# An antibody Fv at the surface of initiation factor IF-1

The starting design was an antibody Fv set against the loops and strands of translation initiation factor IF-1.

Target: MIETSGVIEKEQGNGFYLVTLEQPEGHQCLCRAAGKLTKFRIKLLAGDKVLVEISPYDLTRGRITYRERNAGAGGGRGGPKSSGNRPGGPRRK

Starting design: VH: EVQLVQSGAEVKKPGSSVKVSCKASGGIFSSYIFSWVRQAPGQGLEWMGGIILIFDIINYAQKFQGRVTITADESTSTAYMELSSLRSEDTAVYYCARADISTQYLEIWGQGTLVTVSS VL: NFMLTQPHSVSESPGKTVTISCTRSSGNIIDNYVYWYQQRPGSAPTTVIYRDDERPSGVPDRFSGSIDSSSNSASLTISGLKTEDEADYYCQSIDDDEPGRVFGGGTKLTVL

Predicted starting complex, target first:
Amino acid sequence: MIETSGVIEKEQGNGFYLVTLEQPEGHQCLCRAAGKLTKFRIKLLAGDKVLVEISPYDLTRGRITYRERNAGAGGGRGGPKSSGNRPGGPRRK
Amino acid sequence: EVQLVQSGAEVKKPGSSVKVSCKASGGIFSSYIFSWVRQAPGQGLEWMGGIILIFDIINYAQKFQGRVTITADESTSTAYMELSSLRSEDTAVYYCARADISTQYLEIWGQGTLVTVSS
Amino acid sequence: NFMLTQPHSVSESPGKTVTISCTRSSGNIIDNYVYWYQQRPGSAPTTVIYRDDERPSGVPDRFSGSIDSSSNSASLTISGLKTEDEADYYCQSIDDDEPGRVFGGGTKLTVL
């Protein structure tokens, strides 16, 4: 799988979201939400920043694995334990 | 203007190998997908494999796995396909074709290279 | 692994409309885009439809594509047939789980 980030442009119907990728910049991919997002009922809306996995066999298809929130904000399923700015938990780059 | 120019026709003996070149002009070579598609006389199109240059990914059709090698040389803007252990049923016109990542359709096709395998 | 099945040949008179079908044997036709190629005798193929129903620049709007999920098939429709439309037509789709662009067997269109 090819991992990249992008922004949801719109809900395309039939469970697909049109995502504009950061790499390759400006390229669009039809994505479905990964099962964990559906299981935790994470709502996906246009303008949301997301992480996606792109099929290496069909580059027009992928799945959304994570919905990003504002930097330093907790919330949704994806954040560390709520509160504050970057915790010391994940190591620095 | 984008063009794909392939190497000339070849006559090969069974058991040998052939390497077909596909020189691209126009555009940024590394931002595209190059596919190899063959067509036996009177038959349909058959995808053999392709290279996704921006991700450095090479995919082969299962039928040709182990016999086909796809490479590219960015410095010469040339893609290559090598087919080994040739048989008479490999007699075909071999096309290279270029796709944009976002559309995935094979927009630009080379002129084709006839490879004839005969004893 | 899946196959795309097309009729071997179709024919129709100039000015009429023809539809060429492309049925997917396994998996859902809607899960991957369908592409259509035209190949005139002695020439390399050219694309007439991409992403199910979109036309490349320069392809007349009398060419259209559609998807029918209930029959698991795609269709190429050519209206206002011209003699220059006489060609072989191939559908093509992709598999998410295995390498491959899969072409249909091709349809010879005769305009008479």
């Amino acid at each position: 799988m090819i991992e990249t980030s992008g922004v949801i442009e719109k809900e395309q119907g039939n469970g697909f979201y049109l995502v504009t990728l950061e790499q390759p910049e400006g390229h669009q991919c039809l994505c479905r939400a990964a099962g964990k997002l559906t299981k935790f009922r994470i709502k996906l809306l246009a303008g949301d920043k997301v992480l996606v996995e792109i099929s290496p066999y069909d580059l027009t298809r992928g799945r959304i694995t994570y919905r990003e929130r504002n930097a330093g904000a907790g919330g949704g399923r994806g954040g560390p334990k709520s509160s504050g700015n970057r915790p010391g938990g994940p190591r620095r780059k | 203007e984008v063009q794909l120019v392939q190497s000339g026709a070849e006559v090969k003996k069974p058991g040998s190998s052939v390497k077909v070149s596909c020189k691209a002009s126009g555009g940024i070579f590394s931002s595209y997908i190059f596919s190899w598609v063959r067509q036996a006389p009177g038959q349909g199109l058959e995808w053999m494999g392709g290279i996704i240059l921006i991700f450095d990914i090479i995919n082969y059709a299962q039928k040709f796995q182990g016999r086909v090698t796809i490479t590219a040389d960015e410095s010469t803007s040339t893609a290559y396909m090598e087919l080994s252990s040739l048989r008479s049923e490999d007699t075909a016109v071999y096309y290279c074709a270029r796709a944009d990542i976002s559309t995935q359709y094979l927009e630009i096709w080379g002129q084709g290279t006839l490879v004839t395998v005969s004893s | 692994n899946f196959m795309l099945t097309q009729p071997h040949s179709v024919s129709e008179s100039p000015g009429k409309t023809v539809t060429i079908s492309c049925t997917r044997s396994s998996g859902n036709i809607i899960d991957n885009y369908v592409y259509w190629y035209q190949q005139r005798p002695g020439s390399a193929p050219t694309t007439v439809i991409y992403r199910d129903d979109e036309r490349p620049s320069g392809v007349p709007d009398r060419f259209s594509g559609s998807i029918d999920s209930s029959s698991n098939s795609a269709s190429l429709t050519i209206s206002g047939l011209k003699t220059e439309d006489e060609a072989d037509y191939y559908c093509q789709s992709i598999d998410d789980d295995e390498p491959g662009r899969v072409f249909g067997g091709g349809t010879k269109l005769t305009v008479l």

All structures and effects on binding here came from computational prediction, not from measurement. Residues are numbered sequentially along each chain, not by an antibody scheme.

The Fv straddled the target stretch from S55 to R61. VH I52, F55, I101 and Q104 surrounded target L59, while VH F55 and I57 reached target I2. VL Y33 lay against target L30, T60 and R61, and VL D31 formed a salt bridge with target R32. VL N32, I94 and D96 gathered around target D58.

Each mutant was made from, and compared with, the best design so far, called the reference.

## The flanks and the loop around target D58

The first mutant, I to M at VH position 57 with D to E at VL position 31, was predicted to leave binding about the same. Methionine kept the contact with target I2 and added P56, while glutamate preserved the salt bridge to target R32. Neither edit was kept.

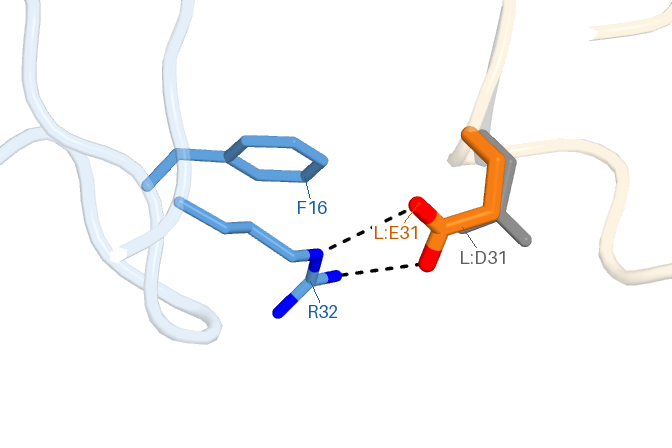
D to E at VL position 31 is shown near target F16 and R32, with the old side chain gray, the new one orange and target residues blue. Each close-up shows one of several predicted models, with close polar atoms joined by dashes; a bond that most other predictions lack is treated as absent in the text.

In VL, N to S at position 32 with I to P at position 94 was predicted to boost binding greatly. Serine gave up a hydrogen bond to target D58, while proline still rested against that residue. Elsewhere, VL I30 gained contact with target N14 and a backbone hydrogen bond to R61, and VH I57 reached target P56. A smaller side chain and a stiffer loop may have improved the fit, though neither edit can be credited alone. This became the reference.

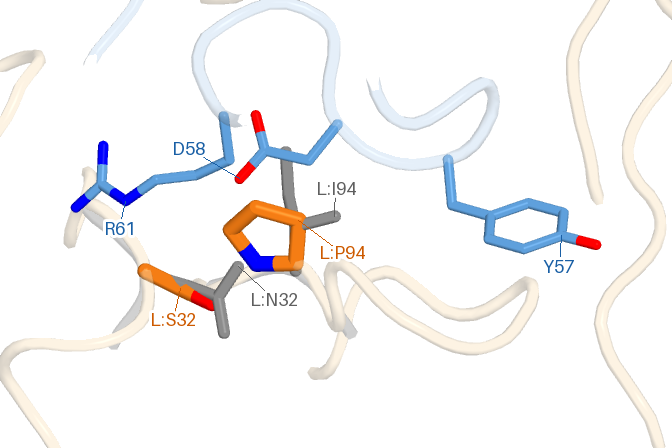
The VL edits I to P at position 94 and N to S at position 32 appear with target Y57, D58 and R61.

## The VH loops and the VL rim

Changing I to V at VH position 57 and S to Y at VH position 102 sharply diminished predicted binding. The isoleucine had touched target I2 and P56, and the serine had grazed H27. The mutant could not be placed reliably, so its contacts offered no explanation, and it was dropped.

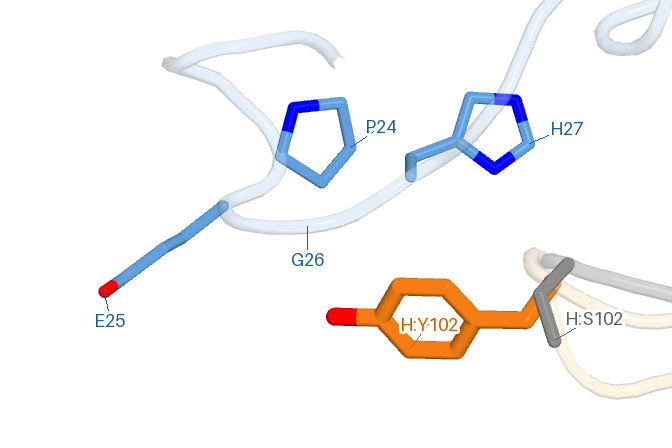
S to Y at VH position 102 is overlaid on the earlier pose beside target P24, E25, G26 and H27.

N to S at VL position 28, paired with E to S at VL position 98, was predicted to boost binding. The contacts did not show why: before and after, position 28 had no steady partner and position 98 only brushed target Y57. Both edits were carried forward.

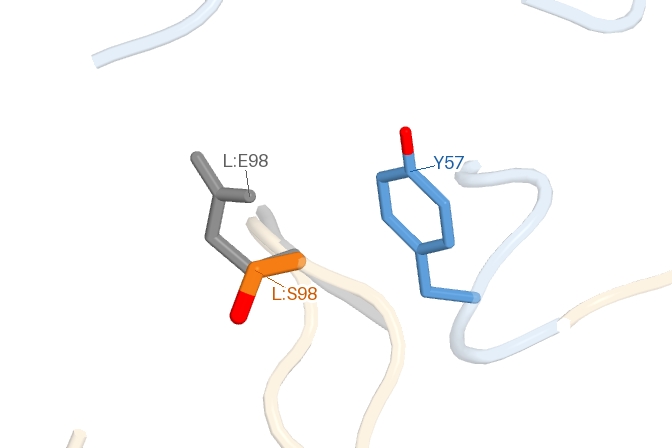
E to S at VL position 98 is drawn beside target Y57.

## The VL loops near target R32 and R61

For D to Y at VL position 31 with S to G at VL position 32, the prediction was greatly diminished binding. Tyrosine retained the backbone hydrogen bond to target R61 but lost the salt bridge to R32, and VL Y33 came away from target L30. Glycine may also have loosened the loop. The reference stood.

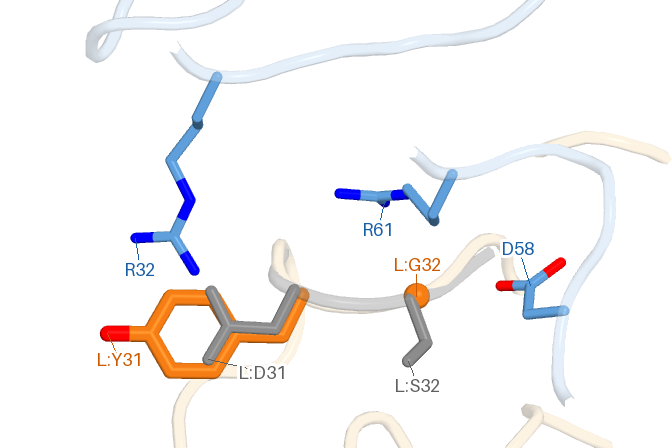
The VL edits D to Y at position 31 and S to G at position 32 appear with target R32, D58 and R61.

S to Y at VL position 32 with D to Q at VL position 96 made little predicted difference and was not kept. Tyrosine only skimmed target R61. Glutamine, like aspartate, lay against target R61 and made a backbone hydrogen bond to S55.

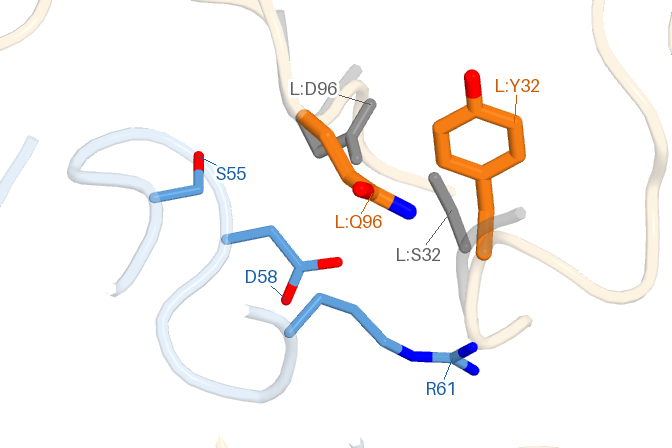
D to Q at VL position 96 and S to Y at VL position 32 appear near target S55, D58 and R61, with the old binder overlaid on the new pose.

## Around target L59 and T60

Q to V at VH position 104 was predicted to diminish binding. Glutamine had spanned target L59 and T60, whereas valine, probably too short, reached only T60. A new contact between VL I30 and target F16 did not compensate, and glutamine stayed.

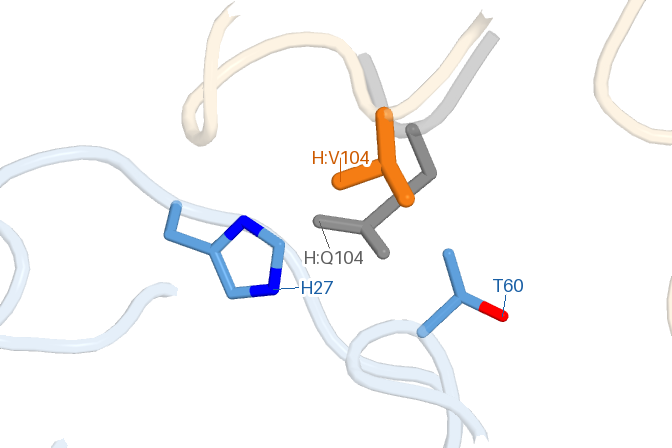
Q to V at VH position 104 appears near target H27 and T60, with the old binder overlaid on the new pose.

Together, F to L at VH position 55 and I to Q at VL position 30 were predicted to diminish binding severely. Leucine held target L59 but lost I2 and P24. Glutamine kept the backbone hydrogen bond to target R61 but lost N14. Either loss of packing could have mattered, and both edits were discarded.

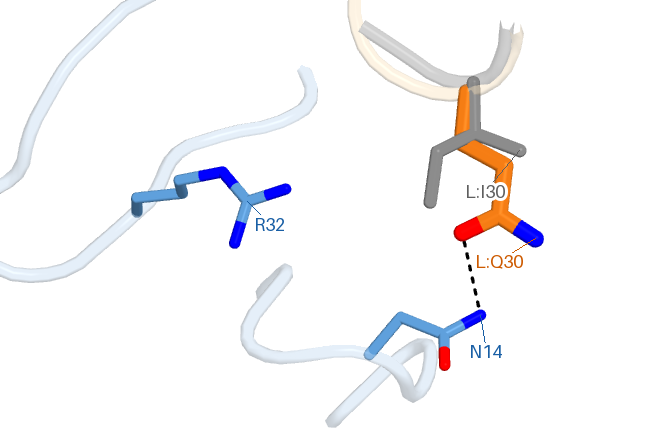
I to Q at VL position 30 is shown with target N14 and R32.

Predicted binding also diminished steeply with I to L at VH position 101 and Y to T at VL position 33. The isoleucine had contacted target H27 and L59, and the tyrosine had covered L30, T60 and R61. No dependable structure emerged to show what replaced those contacts, and the reference was unchanged.

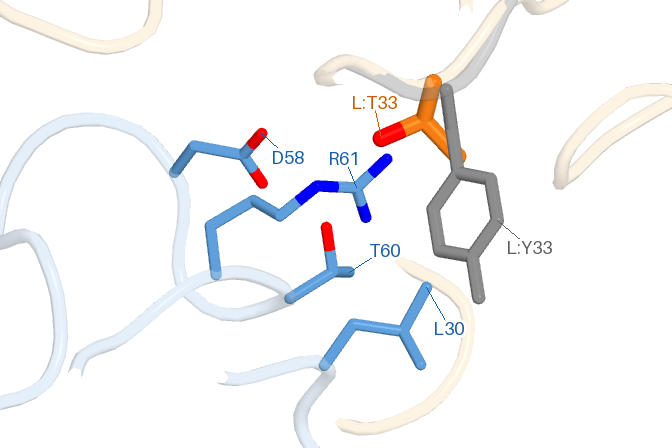
Y to T at VL position 33 is overlaid on the earlier pose near target L30, D58, T60 and R61.

## CDR-L1 and CDR-L3 beside target R61

S to K at VL position 32 was predicted to diminish binding greatly. Serine had lightly touched target D58 and R61, but the lysine mutant had no reliable placement and was dropped. Since bulky tyrosine had been tolerated here in a paired mutant, positive charge near target R61 seemed a likelier cause than size.

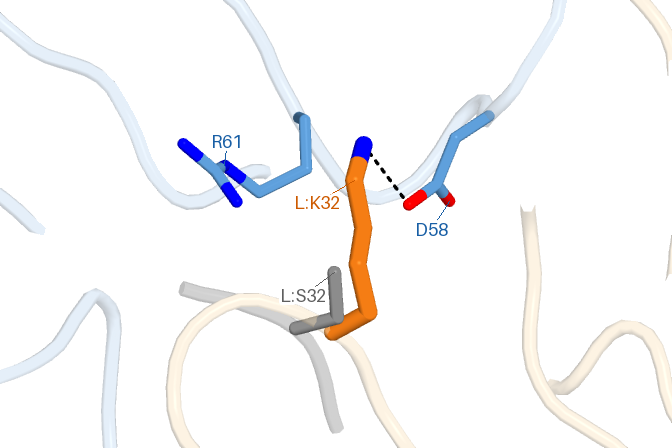
S to K at VL position 32 is drawn with target D58 and R61.

Y to V at VL position 33 strongly diminished predicted binding and left the pose uncertain. A short, branched side chain probably could not replace the ring's broad contact with target L30, T60 and R61. Tyrosine stayed.

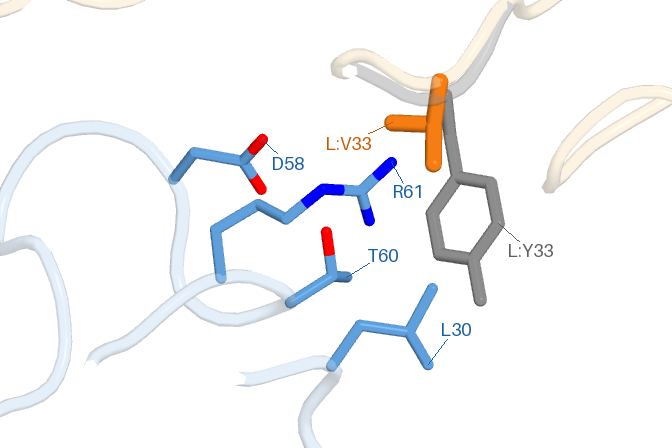
Y to V at VL position 33 is overlaid on the earlier pose near target L30, D58, T60 and R61.

D to S at VL position 96 was predicted to boost binding and entered the reference. The backbone hydrogen bond to target S55 and the contact with R61 both persisted. Aspartate had sat near target D58 in the starting design, so serine may have relieved repulsion. Glutamine had also removed that charge without a gain, suggesting that small size mattered too, or that its companion edit masked a benefit.

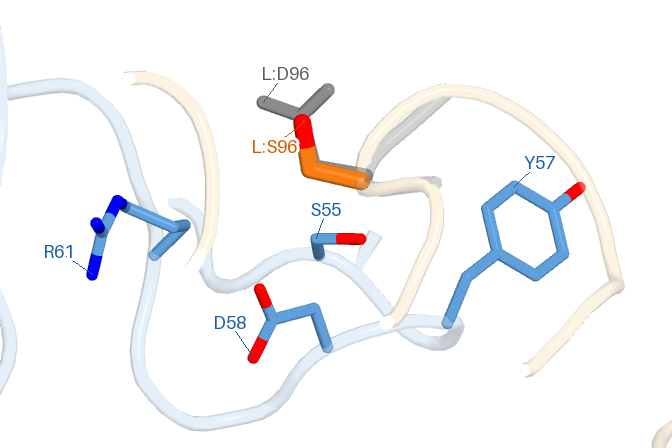
D to S at VL position 96 appears among target S55, Y57, D58 and R61.

Combining Y to G at VL position 33 with D to K at VL position 95 was predicted to diminish binding drastically. Glycine lost the ring's contacts with target L30 and T60, while lysine merely grazed Y57 and D58. VL D31 also lost its salt bridge, and VL S96 parted from target R61. Neither edit was retained.

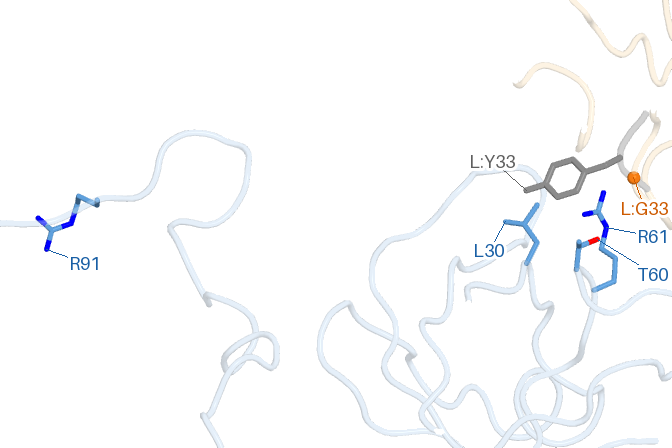
Y to G at VL position 33 is shown with target L30, T60, R61 and R91.

## Across the VL face

D to N at VL position 53 left predicted binding essentially unchanged and was not adopted. Neither residue, in CDR-L2, contacted the target steadily.

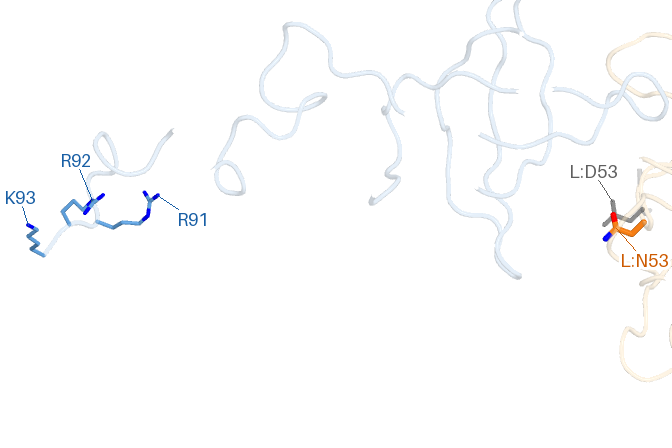
D to N at VL position 53 is drawn with target R91, R92 and K93.

On its own, D to Y at VL position 31 was predicted to diminish binding. The ring lay against target F16 and R32, and the backbone hydrogen bond to R61 survived, but the new packing apparently did not repay the lost salt bridge. Aspartate stayed.

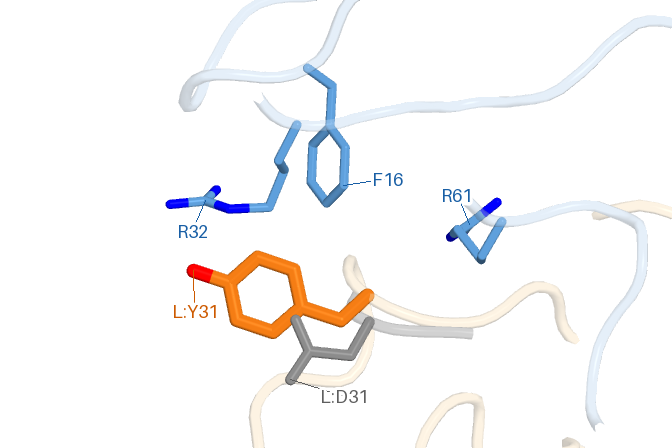
D to Y at VL position 31 appears beside target F16, R32 and R61.

With Y to F at VL position 33, predicted binding held about level. Phenylalanine kept target L30 and T60 covered and also met R61, suggesting that the ring mattered more than its hydroxyl. The reference kept tyrosine.

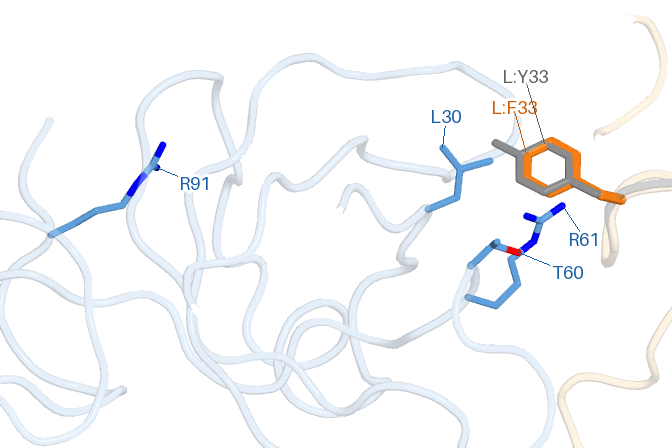
Y to F at VL position 33 is shown near target L30, T60, R61 and R91.

P to S at VL position 94 was predicted to diminish binding, so proline remained. Serine hydrogen-bonded to target D58, where proline had simply nestled against it. Because the original isoleucine had also touched D58, proline's advantage may have lain in restraining the loop.

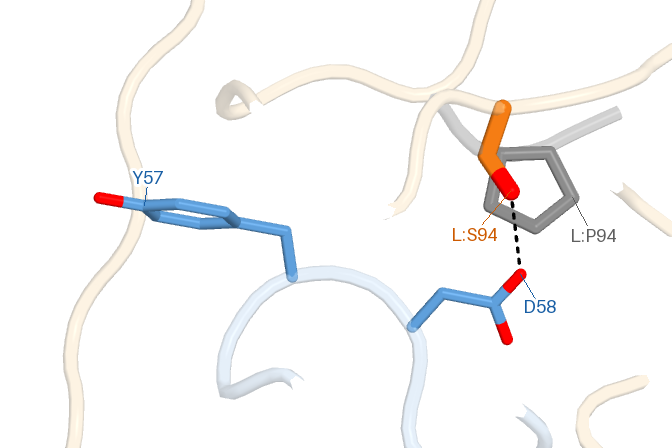
P to S at VL position 94 is drawn with target Y57 and D58.

## The whole interface

The best design carried five edits, all in VL: N to S at positions 28 and 32, I to P at position 94, D to S at position 96 and E to S at position 98. Together they were predicted to boost binding greatly over the start, with a confidently modelled interface.

Final design: VH: EVQLVQSGAEVKKPGSSVKVSCKASGGIFSSYIFSWVRQAPGQGLEWMGGIILIFDIINYAQKFQGRVTITADESTSTAYMELSSLRSEDTAVYYCARADISTQYLEIWGQGTLVTVSS VL: NFMLTQPHSVSESPGKTVTISCTRSSGSIIDSYVYWYQQRPGSAPTTVIYRDDERPSGVPDRFSGSIDSSSNSASLTISGLKTEDEADYYCQSPDSDSPGRVFGGGTKLTVL

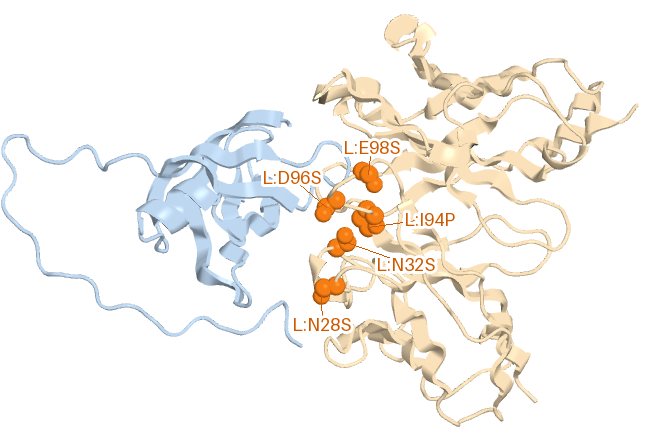
The final complex is shown with the target pale blue, the binder pale orange and side chains that differ from the start as orange spheres.

The predictions favored an aromatic ring at VL position 33 over target L30 and T60, and an acidic side chain at VL position 31 facing target R32. Near target D58, they favored proline at VL position 94 and a small, neutral serine at VL position 96. The serines at VL positions 28, 32 and 98 were introduced only in pairs, so their separate worth remained uncertain. Around target L59, the predictions favored keeping the reach of VH Q104 and, on evidence from paired edits, the hydrophobic VH F55 and I101. They argued against small residues at VL position 33, lysine at VL position 32, and trading the salt bridge at VL position 31 for extra packing.